User: The target is a toxin from Robiginitomaculaceae, possibly just one domain of it: MAAPIFSPAAQADIEDIYHYTLQNWGIEQAEKYIRALGASCHDLGYGSKRGLDVGNIRPGYKKLSCGSHFIFFKVTDTEKTEIIRILHQSMDVDRHL
The starting minibinder is: MSEKKKDRDERLDEDERERYRRILDLVARDEDKLDSLEYARHRAASEAFMEIFEEYRRLQRLLGDEEAREEFRRKFKALFRMFREAFREEE
Where do they meet?

Reply: The binder's first helix lies against target I57, R58, I84, R85 and L87. Its second and third helices cover the target's N-terminal stretch around F6 and the helices bearing Q11, Y18 and R35. All structures and binding changes here are computed, and none is confirmed by measurement. Each mutant is compared with the reference, the best design so far.

User: Binder H42 touches target P8 and hydrogen-bonds to Q11, R57 bonds to target H42 and D43, and F83 rests on Q11 and I14. Before I order H42S, R57E and F83R together, do they hurt binding?

Reply: Yes, predicted binding suffers. S42 bonds to target F6 and Q11, and R83 pairs with E15 but leaves I14. E57 has no steady partner. The lost salt bridge or hydrophobic packing could be responsible.

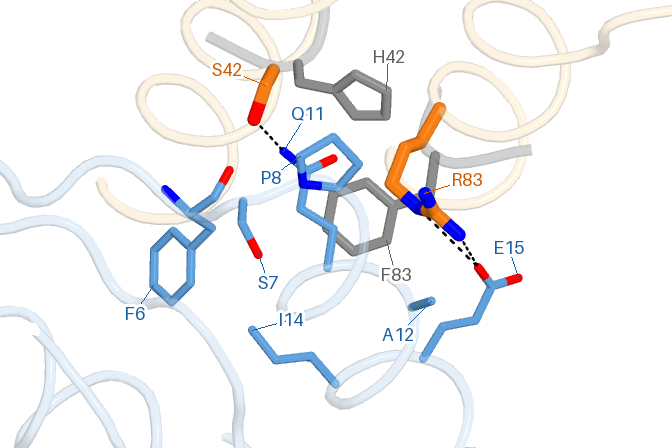
H42S and F83R near target F6, Q11, I14 and E15, with old side chains gray, new ones orange and target residues blue. In every panel, a dashed line is a polar contact in that particular model; the text counts only contacts that most of the models share.

User: Binder R73 lies on target I27 and forms a salt bridge with target E31. Any benefit from R73N?

Reply: No predicted benefit, no harm, so the reference stays. N73 hydrogen-bonds to target E31 and R35, which may make up for the salt bridge.

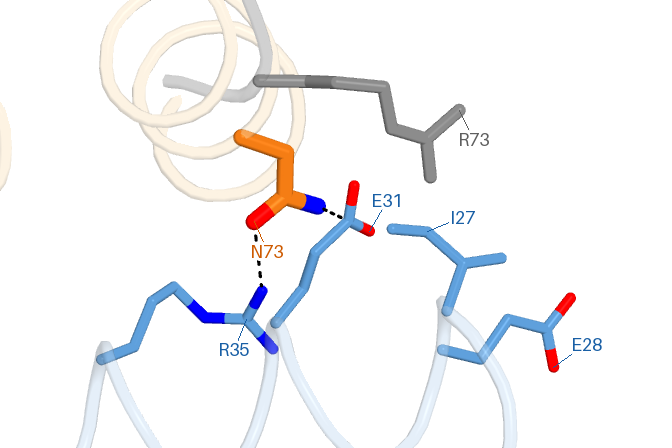
R73N beside target I27, E31 and R35.

User: Binder F72 leans on target R35. Predict the consequence of F72Y.

Reply: Probably weaker engagement. The mutant has no reliable modelled pose, so contacts cannot explain the loss.

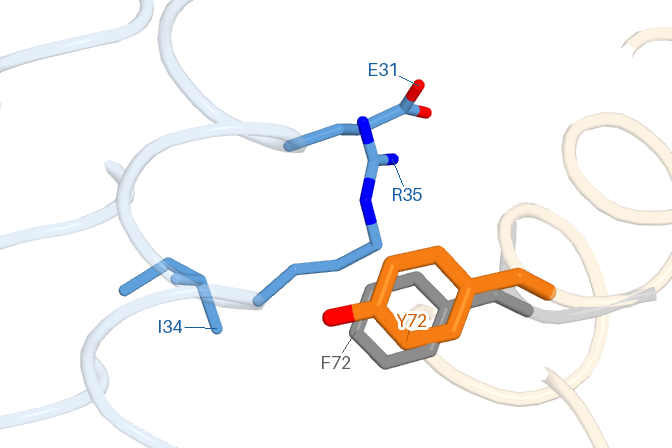
F72Y beside target E31, I34 and R35.

User: Binder I23 sits against target L87 and V93. What verdict would you give I23S?

Reply: Favourable; predicted binding goes up, and this becomes the reference. S23 only grazes target R85 and L87, while binder L24 gains contact with I84. A smaller side chain may let the helix settle better.

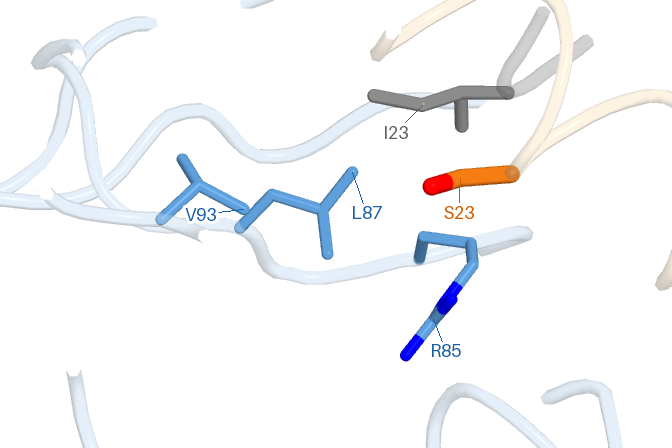
I23S beside target R85, L87 and V93.

User: Binder R8 has no steady contact, R43 sits near the like-charged target K80, and Y56 touches and hydrogen-bonds to R35. Which direction does binding move with R8D, R43M and Y56W?

Reply: Downward, in the prediction. D8 stays unengaged, M43 meets target I5, and W56 keeps R35 without the hydrogen bond. Losing that bond may matter, but the replacements cannot be judged separately.

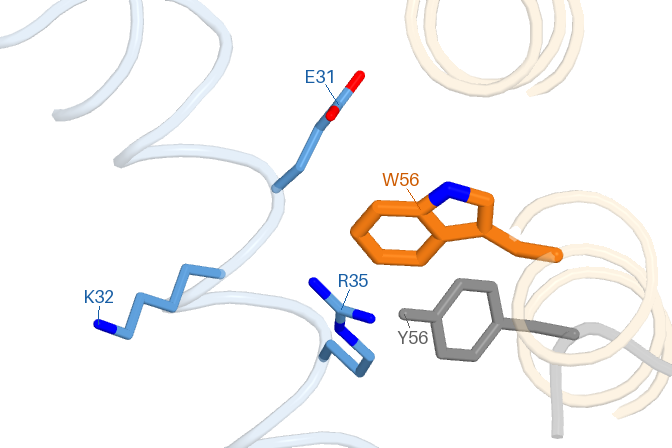
Y56W beside target E31, K32 and R35.

User: Binder L12 brushes target I57, and V27 contacts A9, I84 and R85. Would ordering L12F with V27A cost me binding?

Reply: No, the pair is predicted to help, and both enter the reference. F12 has no steady contact and A27 keeps only target R85. Less bulk at 27 may ease the fit, though neither replacement is isolated.

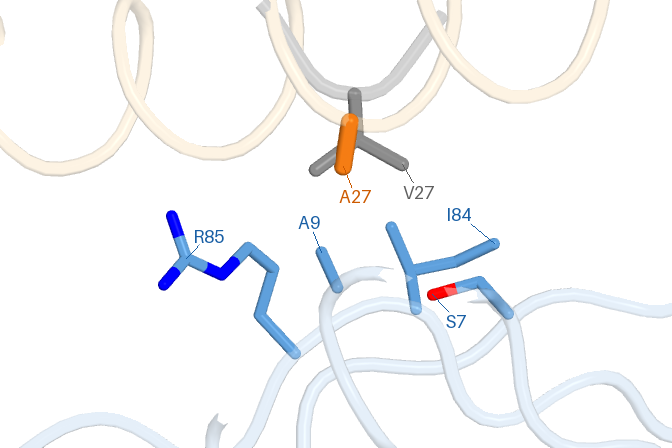
V27A beside target A9, I84 and R85.

User: Binder H42 still touches target P8 and Q11, bonding to Q11 through both side chain and backbone. Any benefit from H42M?

Reply: Yes, a predicted benefit, and it is carried forward. M42 lies along target F6, S7 and P8 and keeps the backbone bond to Q11. A flexible, nonpolar chain seems to suit this stretch well enough to outweigh the lost side-chain bond.

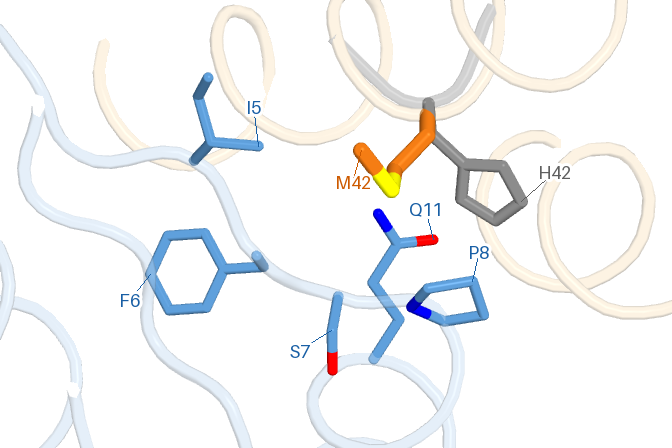
H42M beside target F6, S7, P8 and Q11.

User: Binder S46 touches target I5 and hydrogen-bonds to the F6 backbone, while R57 now just skims target H42 and D43. What do you predict for S46L with R57I?

Reply: Probably much weaker engagement, with no dependable pose. Leucine cannot make serine's side-chain bond, which is one suspect, but this pair alone cannot settle the cause.

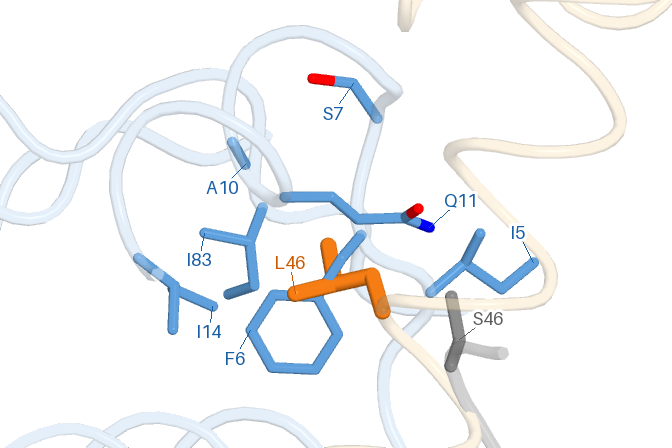
S46L, laid onto the earlier design's pose, beside target I5, F6 and Q11.

User: Binder R17 rests on target N56 and I57, and R21 lightly touches both. Your verdict on R17N with R21H?

Reply: Unfavourable; computed binding goes down. Both new residues touch only I57, and binder L24 loses target R58. The long arginines may reach across this loop better.

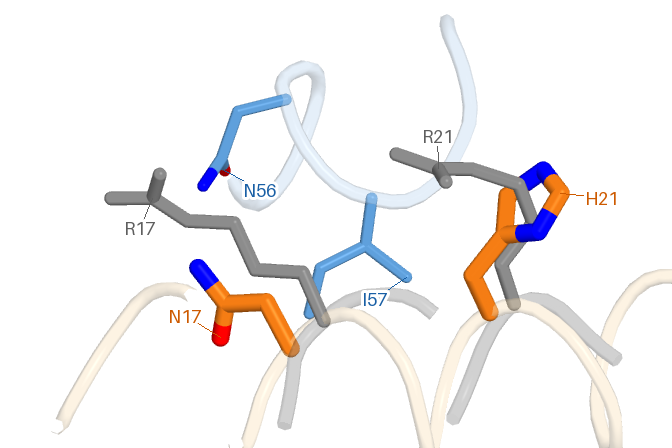
R17N and R21H beside target N56 and I57.

User: Binder L34 touches target P8, and F49 nestles among F6, I14, I34 and G38. Which way does binding move with L34E and F49L?

Reply: Sharply downward, as modelled. E34 leaves P8 and hardly reaches target T78 and K80, while L49 keeps only F6. Leucine probably underfills that hydrophobic pocket, although L34E may share the blame.

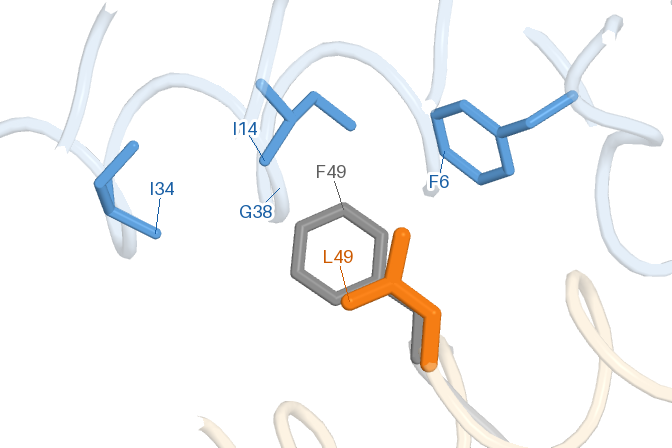
F49L beside target F6, I14, I34 and G38.

User: Back to binder S46, with its I5 contact and bond to the target's F6 backbone. Before I order S46L alone, does it hurt?

Reply: Yes, predicted binding suffers badly, again without a trustworthy pose. So S46L is enough to do the damage without R57I. The position likely needs a small hydrogen-bonding side chain, with little room for more.

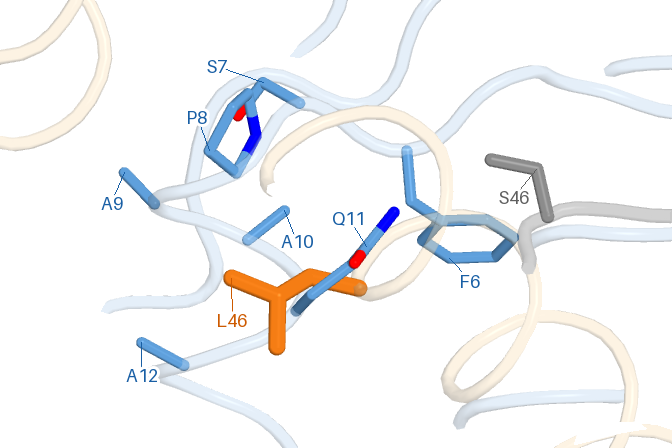
S46L, laid onto the earlier design's pose, beside target F6, S7 and Q11.

User: Binder F53 lies over target G38. Any benefit from F53R?

Reply: None; it is a large predicted liability. The pose shifts, R53 meets target A39 and H42, and binder E54 loses its bond to that histidine. The flat patch left by glycine probably suits a ring better than a charged chain.

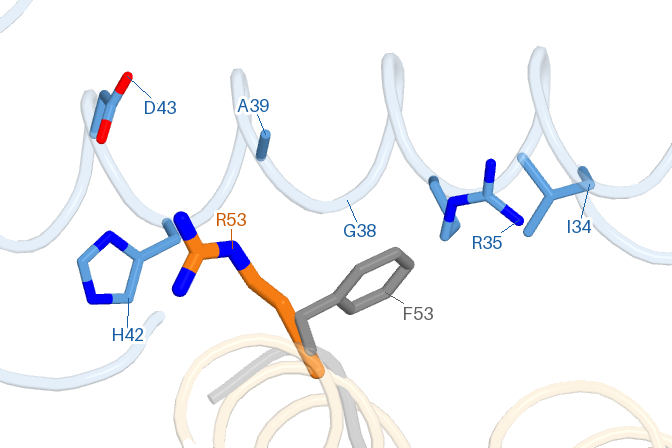
F53R beside target G38, A39 and H42.

User: Binder F72 now contacts target E31 as well as R35. Predict the consequence of F72Y on this reference.

Reply: Probably weaker engagement again. Y72 holds no steady contact, and binder F76 loses target Y18. The added hydroxyl may be hard to accommodate where the plain ring fits.

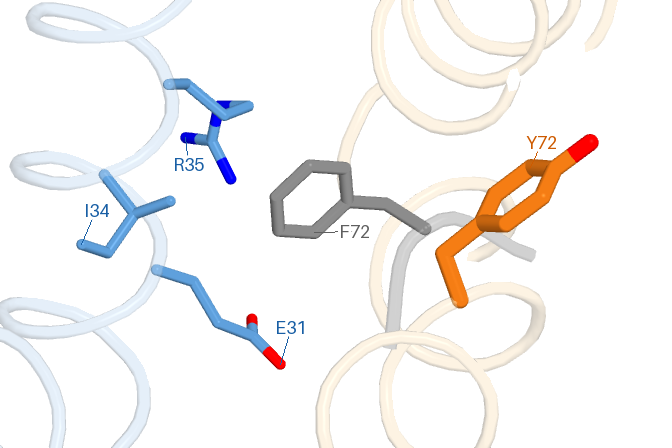
F72Y beside target E31, I34 and R35.

User: Binder F72 has those same partners, and F87 covers target P8 and A12. What is your verdict on F72E with F87Y?

Reply: Unfavourable; predicted binding falls. E72 forms a salt bridge with target R35, while Y87 makes only slight contact with P8 and Q11. The new charge pair apparently cannot repay the packing lost at the two positions.

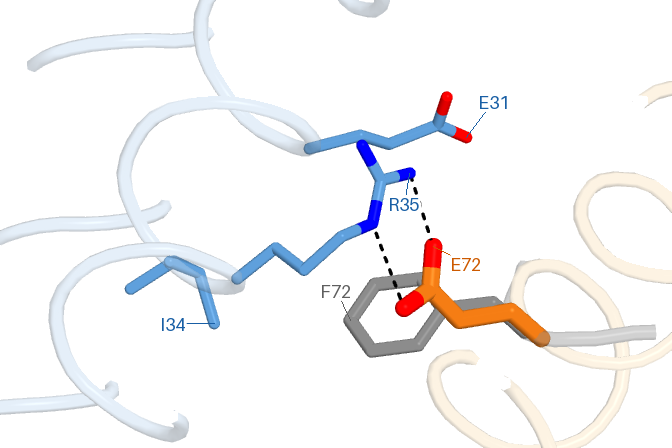
F72E beside target E31, I34 and R35.

User: Binder E31 touches target P8 near the like-charged E82, Y56 rests on R35, and R57 skims target H42 and D43. Where does binding go with E31A, Y56W and R57D?

Reply: Downward, by prediction. A31 scarcely reaches P8 and D57 has no steady partner. W56 covers target E31 and R35, while binder F72 loses both. Tryptophan may be crowding out its neighbour, though the other replacements could contribute.

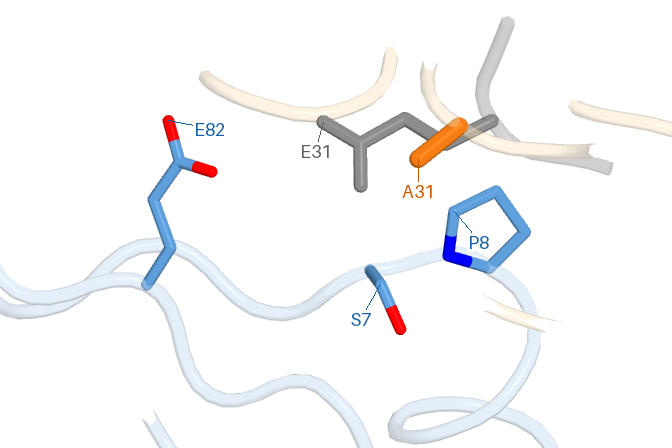
E31A beside target S7, P8 and E82.

User: Binder A27 touches target R85, A28 grazes R58 and Y61, and A45 grazes Q11. Before A27G, A28M and A45Y go on the order sheet, do they hurt?

Reply: Yes, expected binding drops steeply. G27 makes only faint contacts, M28 settles on target R58 and Y61, and Y45 on Q11. Binder L24 loses R58, and M42 loses its backbone bond to Q11. The bulkier residues may displace useful contacts, and glycine may loosen the helix.

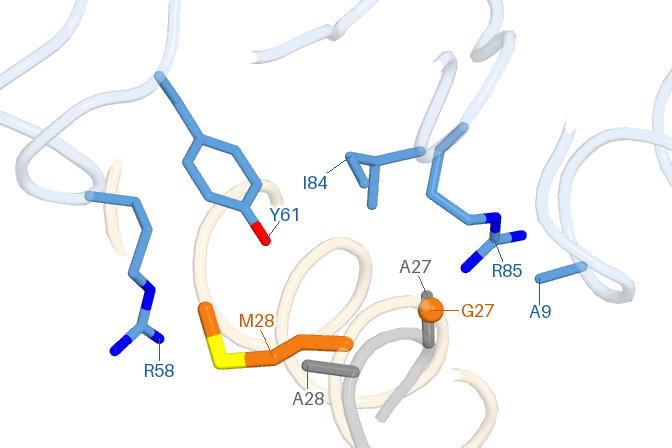
A27G and A28M beside target R58, Y61, I84 and R85.

User: Again binder F53, over target G38. Any benefit from F53W?

Reply: No benefit and no harm is predicted, so F53 stays. W53 spreads over target R35, G38, A39 and H42 and bonds to the R35 backbone. Unlike arginine, it preserves an aromatic face, which may be all this patch needs.

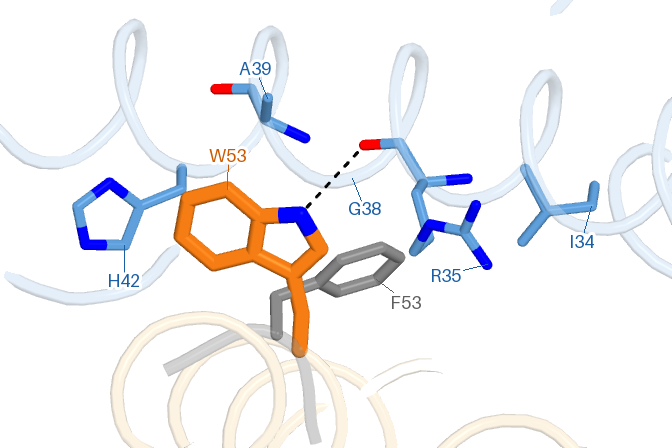
F53W beside target R35, G38, A39 and H42.

User: Binder D7 and E10 have no steady contacts, and F76 touches target I14, Y18 and I34. Predict the consequence of D7R, E10N and F76L.

Reply: Probably stronger engagement, and all three join the reference. R7 and N10 remain unengaged, and L76 keeps only target Y18. Binder F80 picks up I14, and Y20 bonds to the Q89 backbone. Leucine may give F80 room, but the altered loop charge could also matter.

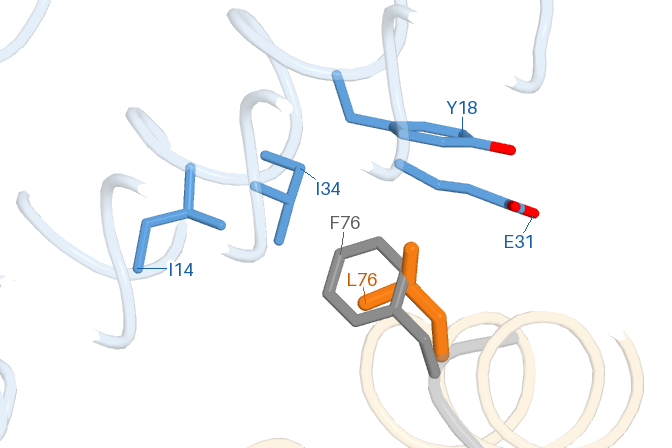
F76L beside target I14, Y18 and I34.

User: Which design comes out best overall?

Reply: That one, carrying D7R, E10N, L12F, I23S, V27A, H42M and F76L. Its predicted binding is far better than the start's, with a confidently modelled interface.
Its sequence is: MSEKKKRRDNRFDEDERERYRRSLDLAARDEDKLDSLEYARMRAASEAFMEIFEEYRRLQRLLGDEEAREEFRRKLKALFRMFREAFREEE

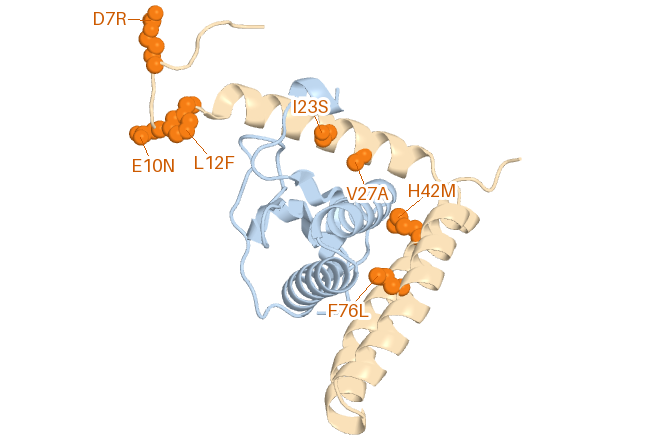
The whole final complex, with the target pale blue, the binder pale orange and side chains that differ from the start as orange spheres.

User: So what does this target want from a binder?

Reply: The predictions favour close packing along the target's N-terminal stretch, with flexible, nonpolar M42 against F6 to P8 and small S46 bonding to the F6 backbone. They favour an aromatic ring at binder 53 over target G38 and phenylalanine at 72 against R35. Binder F49 fills the pocket around target F6, I14 and I34 and looks worth keeping, though it is only changed in company.

On the first helix, binder Y20 and L24 carry much of the packing, and D25 pairs with target R58. Serine is favoured at 23, while alanine at 27, like leucine at 76, has support only in combination. Binder F80, F83 and F87 cover the target from P8 to Y18, and R84 pairs with E15.

The predictions argue against leucine at binder 46, arginine at 53 and tyrosine at 72. They also caution against trading hydrophobic packing for a salt bridge, or adding bulk just to gain contacts.